User: The target is the SOS cell division inhibitor SulA from Saccharophagus degradans.

Target sequence: MAAQLSLLAALPETKPSNAGITEIILSEFGDDQSAILLPMLAHLTNKCNDRWLTWIAPTGISKTLLQEYGFNLSRLRLIHPSKTIGKTGALLWDALANGCSHTVVCTAHDLTDQDCRQLESAAIQGNTRGLLLRNRQAQ

Starting minibinder: MKKLKVKLIDFDGNIIEEEIPLEYLSEEEFRKLMKKYLLKGLEIIDAAREKGRPEVPIEINGRVITRIRRSPN

This is the structural model for those sequences.
Amino acid sequence: MAAQLSLLAALPETKPSNAGITEIILSEFGDDQSAILLPMLAHLTNKCNDRWLTWIAPTGISKTLLQEYGFNLSRLRLIHPSKTIGKTGALLWDALANGCSHTVVCTAHDLTDQDCRQLESAAIQGNTRGLLLRNRQAQ
Amino acid sequence: MKKLKVKLIDFDGNIIEEEIPLEYLSEEEFRKLMKKYLLKGLEIIDAAREKGRPEVPIEINGRVITRIRRSPN
Repeated sequence: MAAQLSLLAALPETKPSNAGITEIILSEFGDDQSAILLPMLAHLTNKCNDRWLTWIAPTGISKTLLQEYGFNLSRLRLIHPSKTIGKTGALLWDALANGCSHTVVCTAHDLTDQDCRQLESAAIQGNTRGLLLRNRQAQ
Repeated sequence: MKKLKVKLIDFDGNIIEEEIPLEYLSEEEFRKLMKKYLLKGLEIIDAAREKGRPEVPIEINGRVITRIRRSPN
């Protein structure tokens, strides 16, 4: 009896997880819509010391701009793919699933709902928050 | 007279909003305001991950400028 209670108490306590795919849909507000997100992303690079924020296919940013917004550059990884990430984005899938990042940011393009379901599974596997940046077509 | 009004409604219907006269809104203050509301939106979505597909709109002067939502699963 006491040993079973001790074993139950030793089970990992699971806190609410932010793992999964979150879409951030930007309405037209100007040409550099991703800049509105930089203060939040900078905060995320400073929030955790043991994993990366990985940003795939970033646009409109520079090292100077990132420093101005207070990014922790030692915890930020920028990946510039030579081709589009495509519908399922094998690079995006791997980044979400491999557990090396607390957050993966990708400037979204033509991802279907099925693509997003596959990416959701990858994010849960890696315990990763996936942030997809999209423009709403109904602009 | 001109104001920046930023508004967010959480999943429970609570309204979080602020008004700042544009005369007093520096670029740094705008950045802090957007950081605050975007992080709050992420927090709301994270807490509601088991509740289907909620969406958290963020408005400036009555115009939705950002929507944060769960992807379908």

Reply: All structures and binding effects described here are computed rather than measured.

User: The first design combines I65V and N73D. Binder strand residue I65 pairs its backbone with target S27 and packs against F29, while loop residue N73 grazes target R117. What happens?

Reply: Predicted binding is essentially unchanged, so the starting design remains the baseline. Both replacements keep those contacts, and valine, also branched and hydrophobic, probably suits the strand similarly.

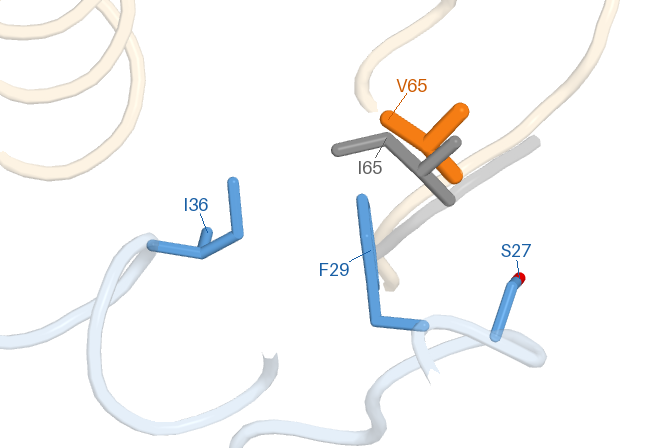
I65V near target S27, F29 and I36, with the old side chain gray, the new one orange and target residues blue. In every panel, a dashed line is a polar contact in that particular model; the description keeps to bonds found in a majority of the models.

User: What about E50D, in a binder loop with no lasting target contact?

Reply: It is a better predicted binder and becomes the baseline. D50 makes no lasting contact either. Binder R63 now meets target F29, and binder R69 no longer sits near the like-charged target R136, so the benefit may be indirect.

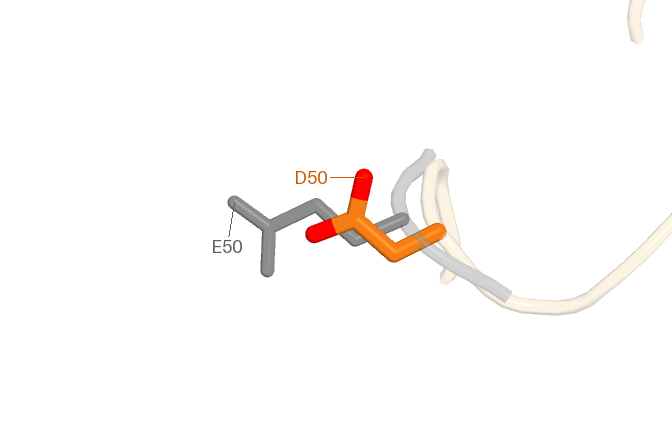
E50D, with no target residue close enough to draw.

User: How does I65S fare, replacing the isoleucine against target S27 and F29?

Reply: Predicted binding is much weaker. The binder shifts: S65 hydrogen-bonds to target R136 and pairs with I25, while binder R67 and R69 lose their backbone pairing. Since valine is tolerated, a branched hydrophobic residue probably helps keep the strands aligned.

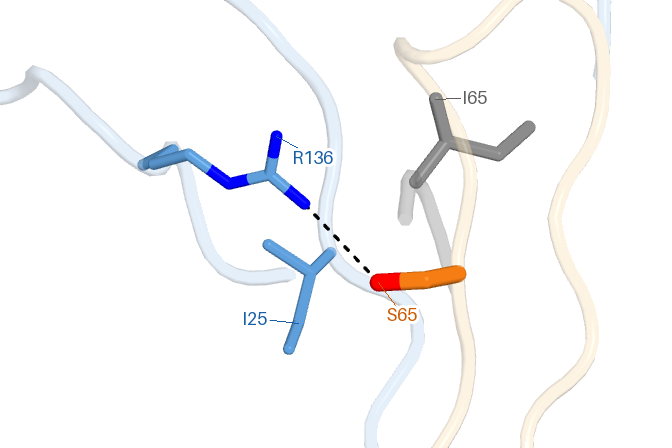
I65S near target I25 and R136, with the old binder laid onto the new pose.

User: And R67D? This strand arginine pairs with and packs against target I25, close to the positive R136.

Reply: The predicted effect is strongly negative, and no reliable binding arrangement emerges. Aspartate might seem to complement target R136, but it is a poor strand former and probably offers little to hydrophobic I25.

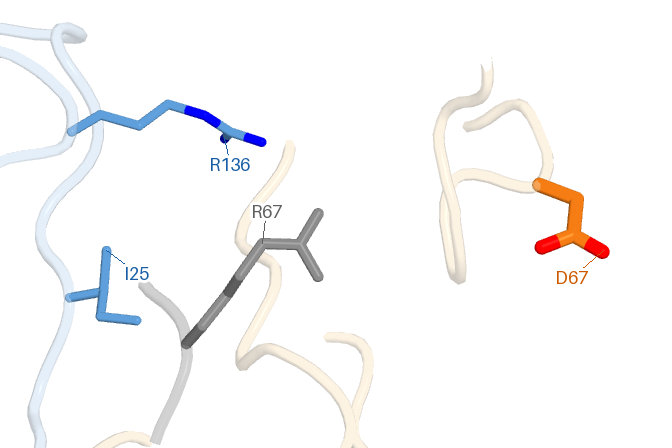
R67D near target I25 and R136, with the variant laid onto the earlier pose.

User: Next come R31I and R70H. Binder helix residue R31 lies against target P39, E68 and Y69, forming a salt bridge with E68. Strand residue R70 brushes target I21 and E23.

Reply: The pair is computed to be very unfavorable. I31 retains only target P39, while H70 stays marginal. Losing arginine's reach and charge at 31 is a plausible cause, though neither change is isolated.

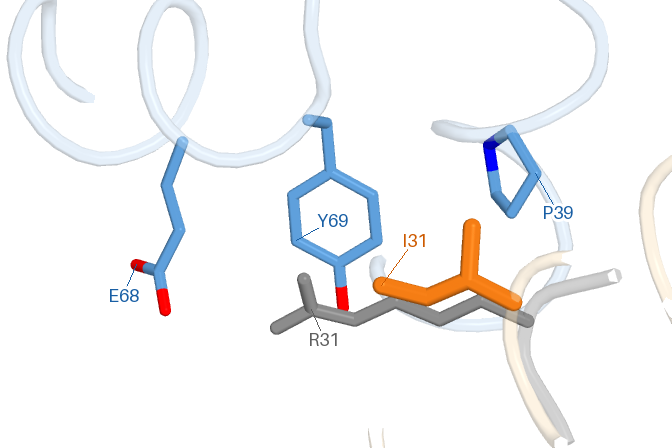
R31I near target P39, E68 and Y69.

User: What does R63K do, where the binder strand rests on target F29?

Reply: Predicted binding holds level, and the baseline stays. K63 leaves target F29 and only skims E28, suggesting that this packing is dispensable.

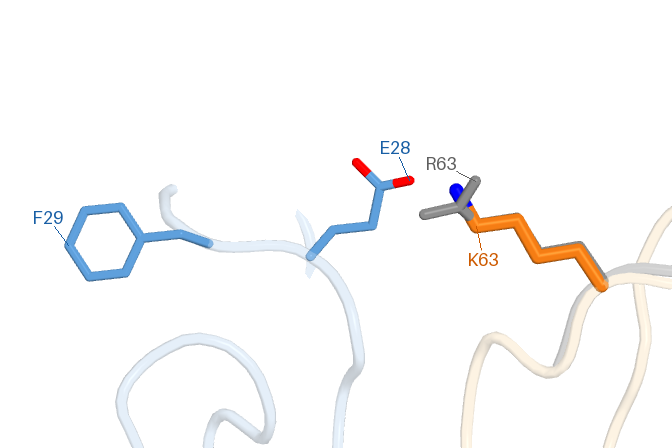
R63K near target E28 and F29.

User: How about F11P, at a binder loop position without steady target contact?

Reply: Predicted binding is stronger, making this the baseline. P11 also stays off the target. Binder T66 gains a hydrogen bond to the backbone of target I25, and binder R63 leaves F29. Proline may stiffen the loop, but the contacts offer no direct explanation.

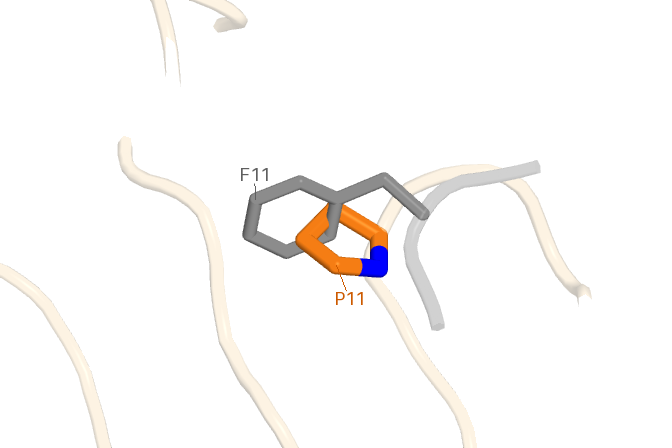
F11P, with no target residue within drawing range.

User: Now D46S with R70W. Binder helix residue D46 touches target N18 and forms a salt bridge with R129. In this baseline, binder R70 hydrogen-bonds to target A19's backbone and forms a salt bridge with E120.

Reply: This is a poorer predicted binder. S46 hydrogen-bonds to target N18, W70 lies against G20, and both salt bridges disappear. The lost charges or tryptophan's bulk could be responsible.

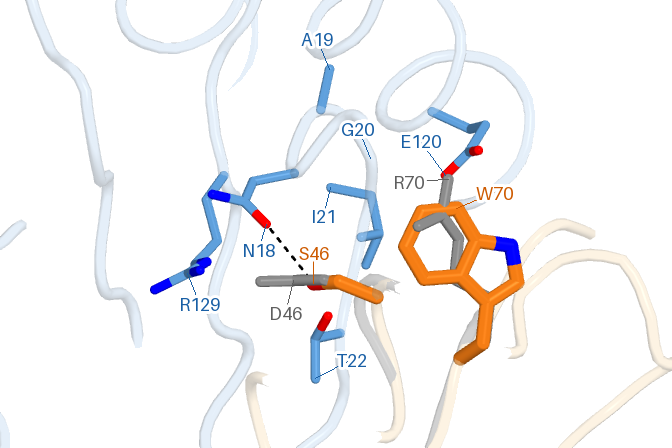
R70W and D46S among target N18, A19, G20, I21, T22, E120 and R129.

User: What follows from T66E? The strand threonine hydrogen-bonds to target I25's backbone.

Reply: Predicted binding is far weaker. E66 finds no steady partner, the binder moves, and its I65 and R67 lose their pairing with target S27 and I25. A long, charged side chain probably fits this strand less well than compact threonine.

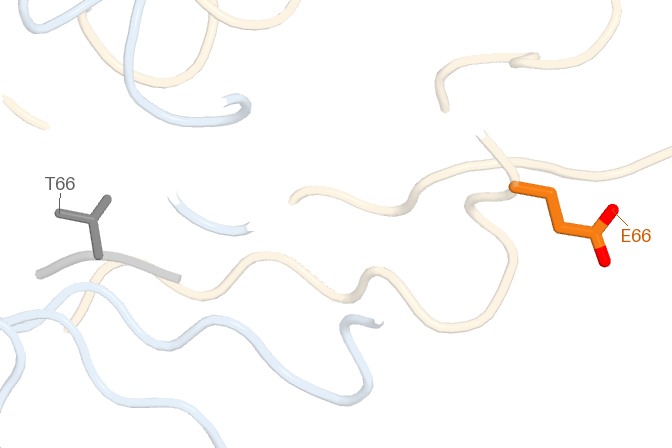
T66E, with the old binder laid onto the new pose and no target residue near enough to draw.

User: And R53K with R67L? Binder loop residue R53 has no stable contact, while R67 pairs with and packs on target I25.

Reply: The predicted effect is neutral, and neither is kept. K53 stays unengaged, and L67 packs against target I24 in a shifted arrangement that loses backbone pairing at binder 65 and 69. Leucine's hydrophobic packing may compensate where aspartate cannot.

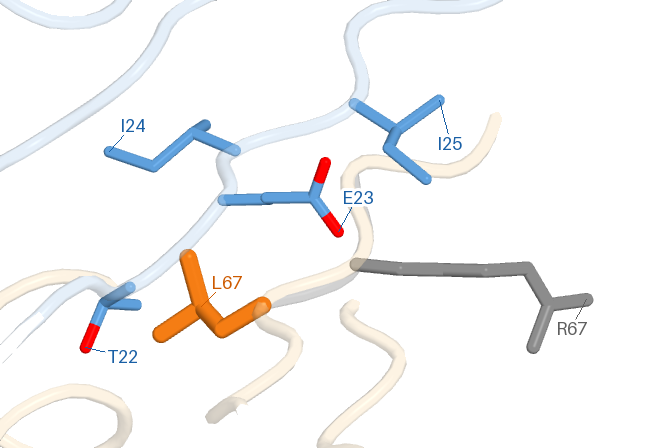
R67L near target T22, E23, I24 and I25.

User: What about D46G, replacing the aspartate that meets target N18 and R129?

Reply: Predicted binding barely moves, so the baseline stands. G46 loses both contacts, while binder F30 and L38 gain packing on target A35 and I36. The salt bridge appears dispensable, hinting that R70W is the costlier part of the earlier pair.

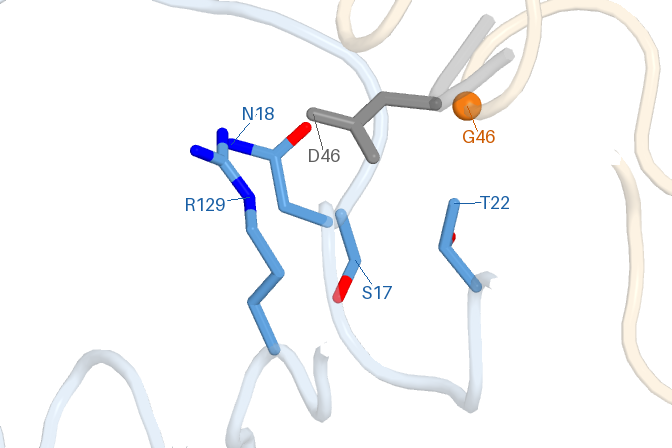
D46G near target S17, N18, T22 and R129.

User: And L39G? That binder helix leucine sits against target M40 and H43.

Reply: It is computed to be highly unfavorable, with no dependable bound arrangement. Glycine removes the hydrophobic side chain and tends to loosen helices, and both effects probably matter.

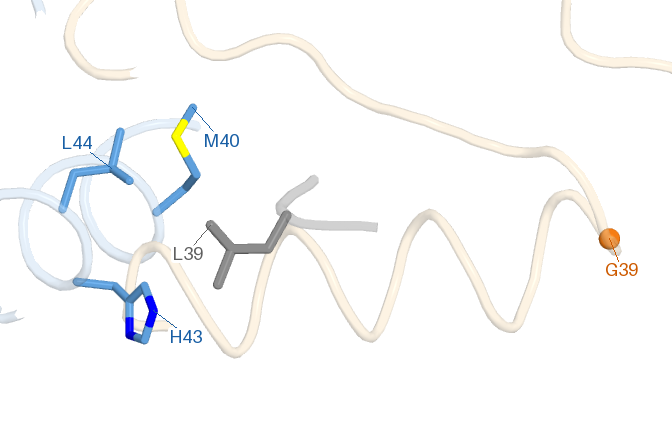
L39G near target M40, H43 and L44, with the variant laid onto the earlier pose.

User: Next are P57V and R70K. Binder strand residue P57 has no regular target contact, while R70 engages target A19 and E120.

Reply: The predicted effect is positive, and both enter the baseline. V57 remains off the interface, and K70 only grazes target I21, E23 and E120. Binder F30, L38 and R49 gain packing on target A35, I36 and G20, respectively, while binder T66 loses its hydrogen bond. Valine may make a more regular strand than proline, but neither change can take sole credit. Arginine's contacts at 70 appear nonessential.

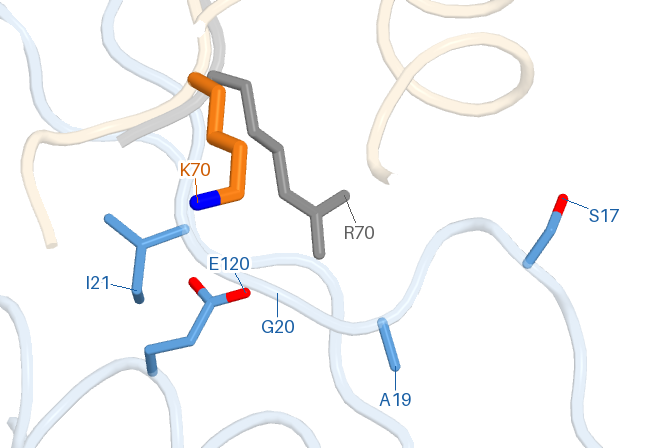
R70K near target S17, A19, G20, I21 and E120.

User: What does R69I do? Binder strand residue R69 forms backbone bonds and a salt bridge with target E23, and packs against I25.

Reply: Predicted binding is weaker. I69 keeps the backbone pairing and touches target E23 and I25, but cannot form the salt bridge, which is the likely cost.

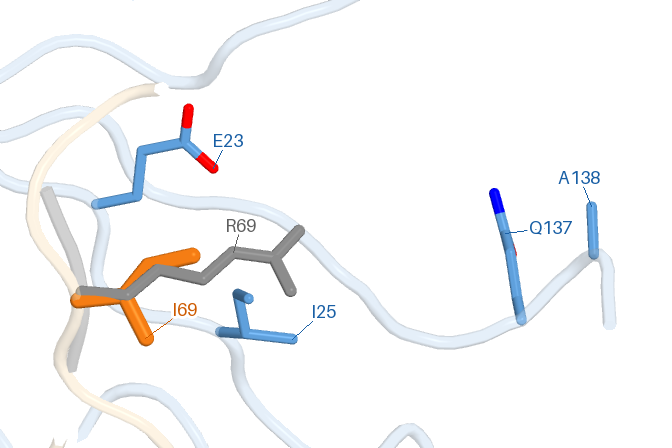
R69I near target E23, I25, Q137 and A138.

User: How about R31Y with R69M? Binder R31 contacts target P39, E68 and Y69, and binder R69 contacts E23 and I25.

Reply: Together they make a poorer predicted binder. Y31 keeps only target P39, while M69 retains the backbone pairing and I25 packing. Both salt bridges vanish, suggesting that size alone cannot replace charge.

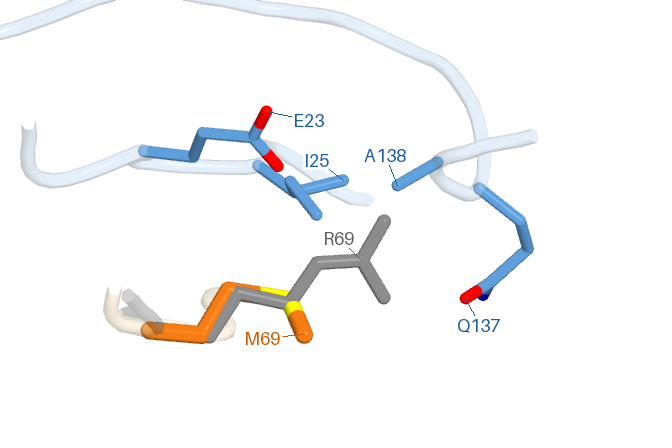
R69M near target E23, I25, Q137 and A138.

User: And R31Y with R69Q, replacing those same arginines at target E68 and E23?

Reply: This is computed to be unfavorable too. Y31 moves onto target A35 and I36, and Q69 keeps the pairing and I25 packing while hydrogen-bonding to E23. A neutral hydrogen bond may not replace the salt bridge, although R31Y clouds the comparison.

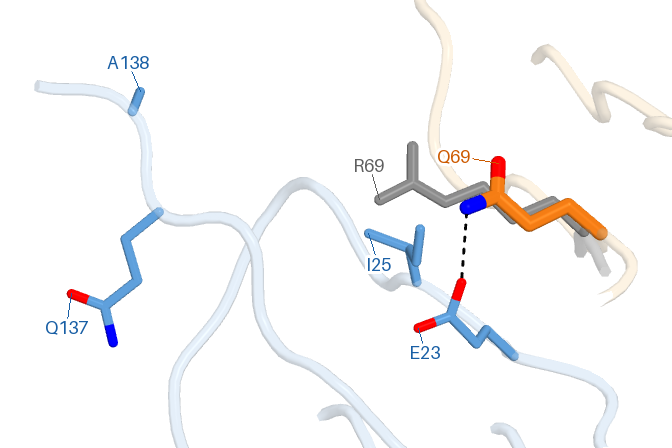
R69Q near target E23, I25, Q137 and A138.

User: What happens with L42Q and N73W? Binder helix residue L42 packs on target M40, and N73 now rests against target R117 with a backbone hydrogen bond.

Reply: Predicted binding is much weaker. Q42 touches target M40 and L131, and W73 contacts R117 without the hydrogen bond. Binder packing on target A35 and I36 also thins. A polar amide in a hydrophobic patch is a likely problem, though tryptophan may contribute.

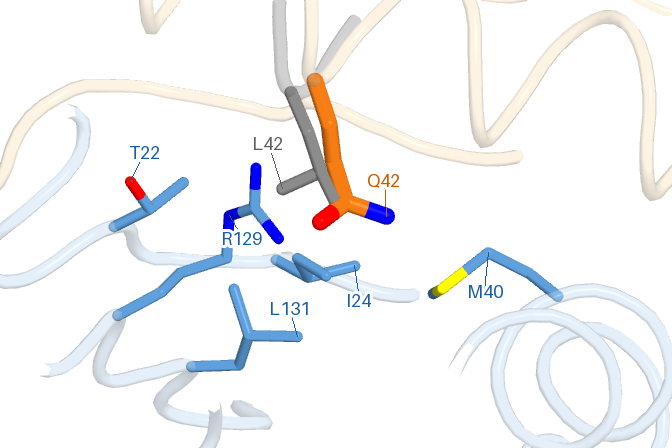
L42Q near target T22, I24, M40, R129 and L131.

User: Which design comes out best?

Reply: The one carrying F11P, E50D, P57V and R70K is a far better predicted binder than the start, with a confidently modelled interface.

Its sequence is: MKKLKVKLIDPDGNIIEEEIPLEYLSEEEFRKLMKKYLLKGLEIIDAARDKGRPEVVIEINGRVITRIRKSPN

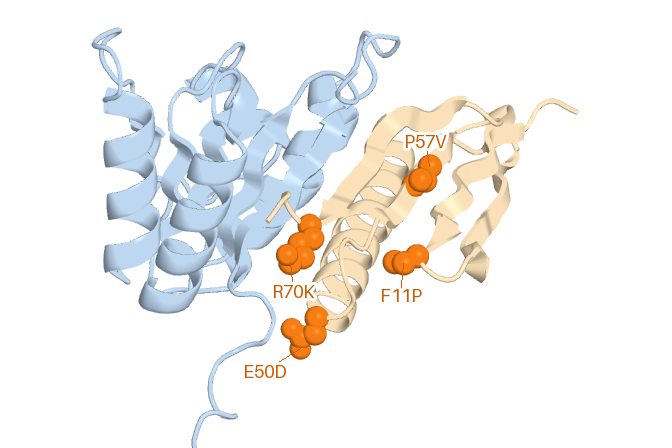
The final complex, with the target pale blue, the binder pale orange and changed side chains as orange spheres.

User: What does this target want from a binder?

Reply: The predictions favor a strand and a helix working together. The backbones of binder I65, R67, R69 and S71 pair with target S27, I25, E23 and I21. That strand favors a branched hydrophobic residue at 65, threonine at 66, arginine at 67 (leucine appears tolerable), and arginine at 69 opposite target E23.

On the helix, the predictions favor hydrophobic residues at 34, 38, 39 and 42 over target I36, L37 and M40, with the clearest evidence for L39. Arginine at 31, facing target E68, also seems preferred, though it is only changed alongside other residues.

They argue against serine at 65, glutamate at 66, aspartate at 67, glycine at 39 and losing the charge at 69, and less certainly against glutamine at 42 and aromatics at 70. Positions 46 and 63 are more forgiving. The predicted gains come with changes that make little direct contact, so the residues supporting the interface deserve attention too.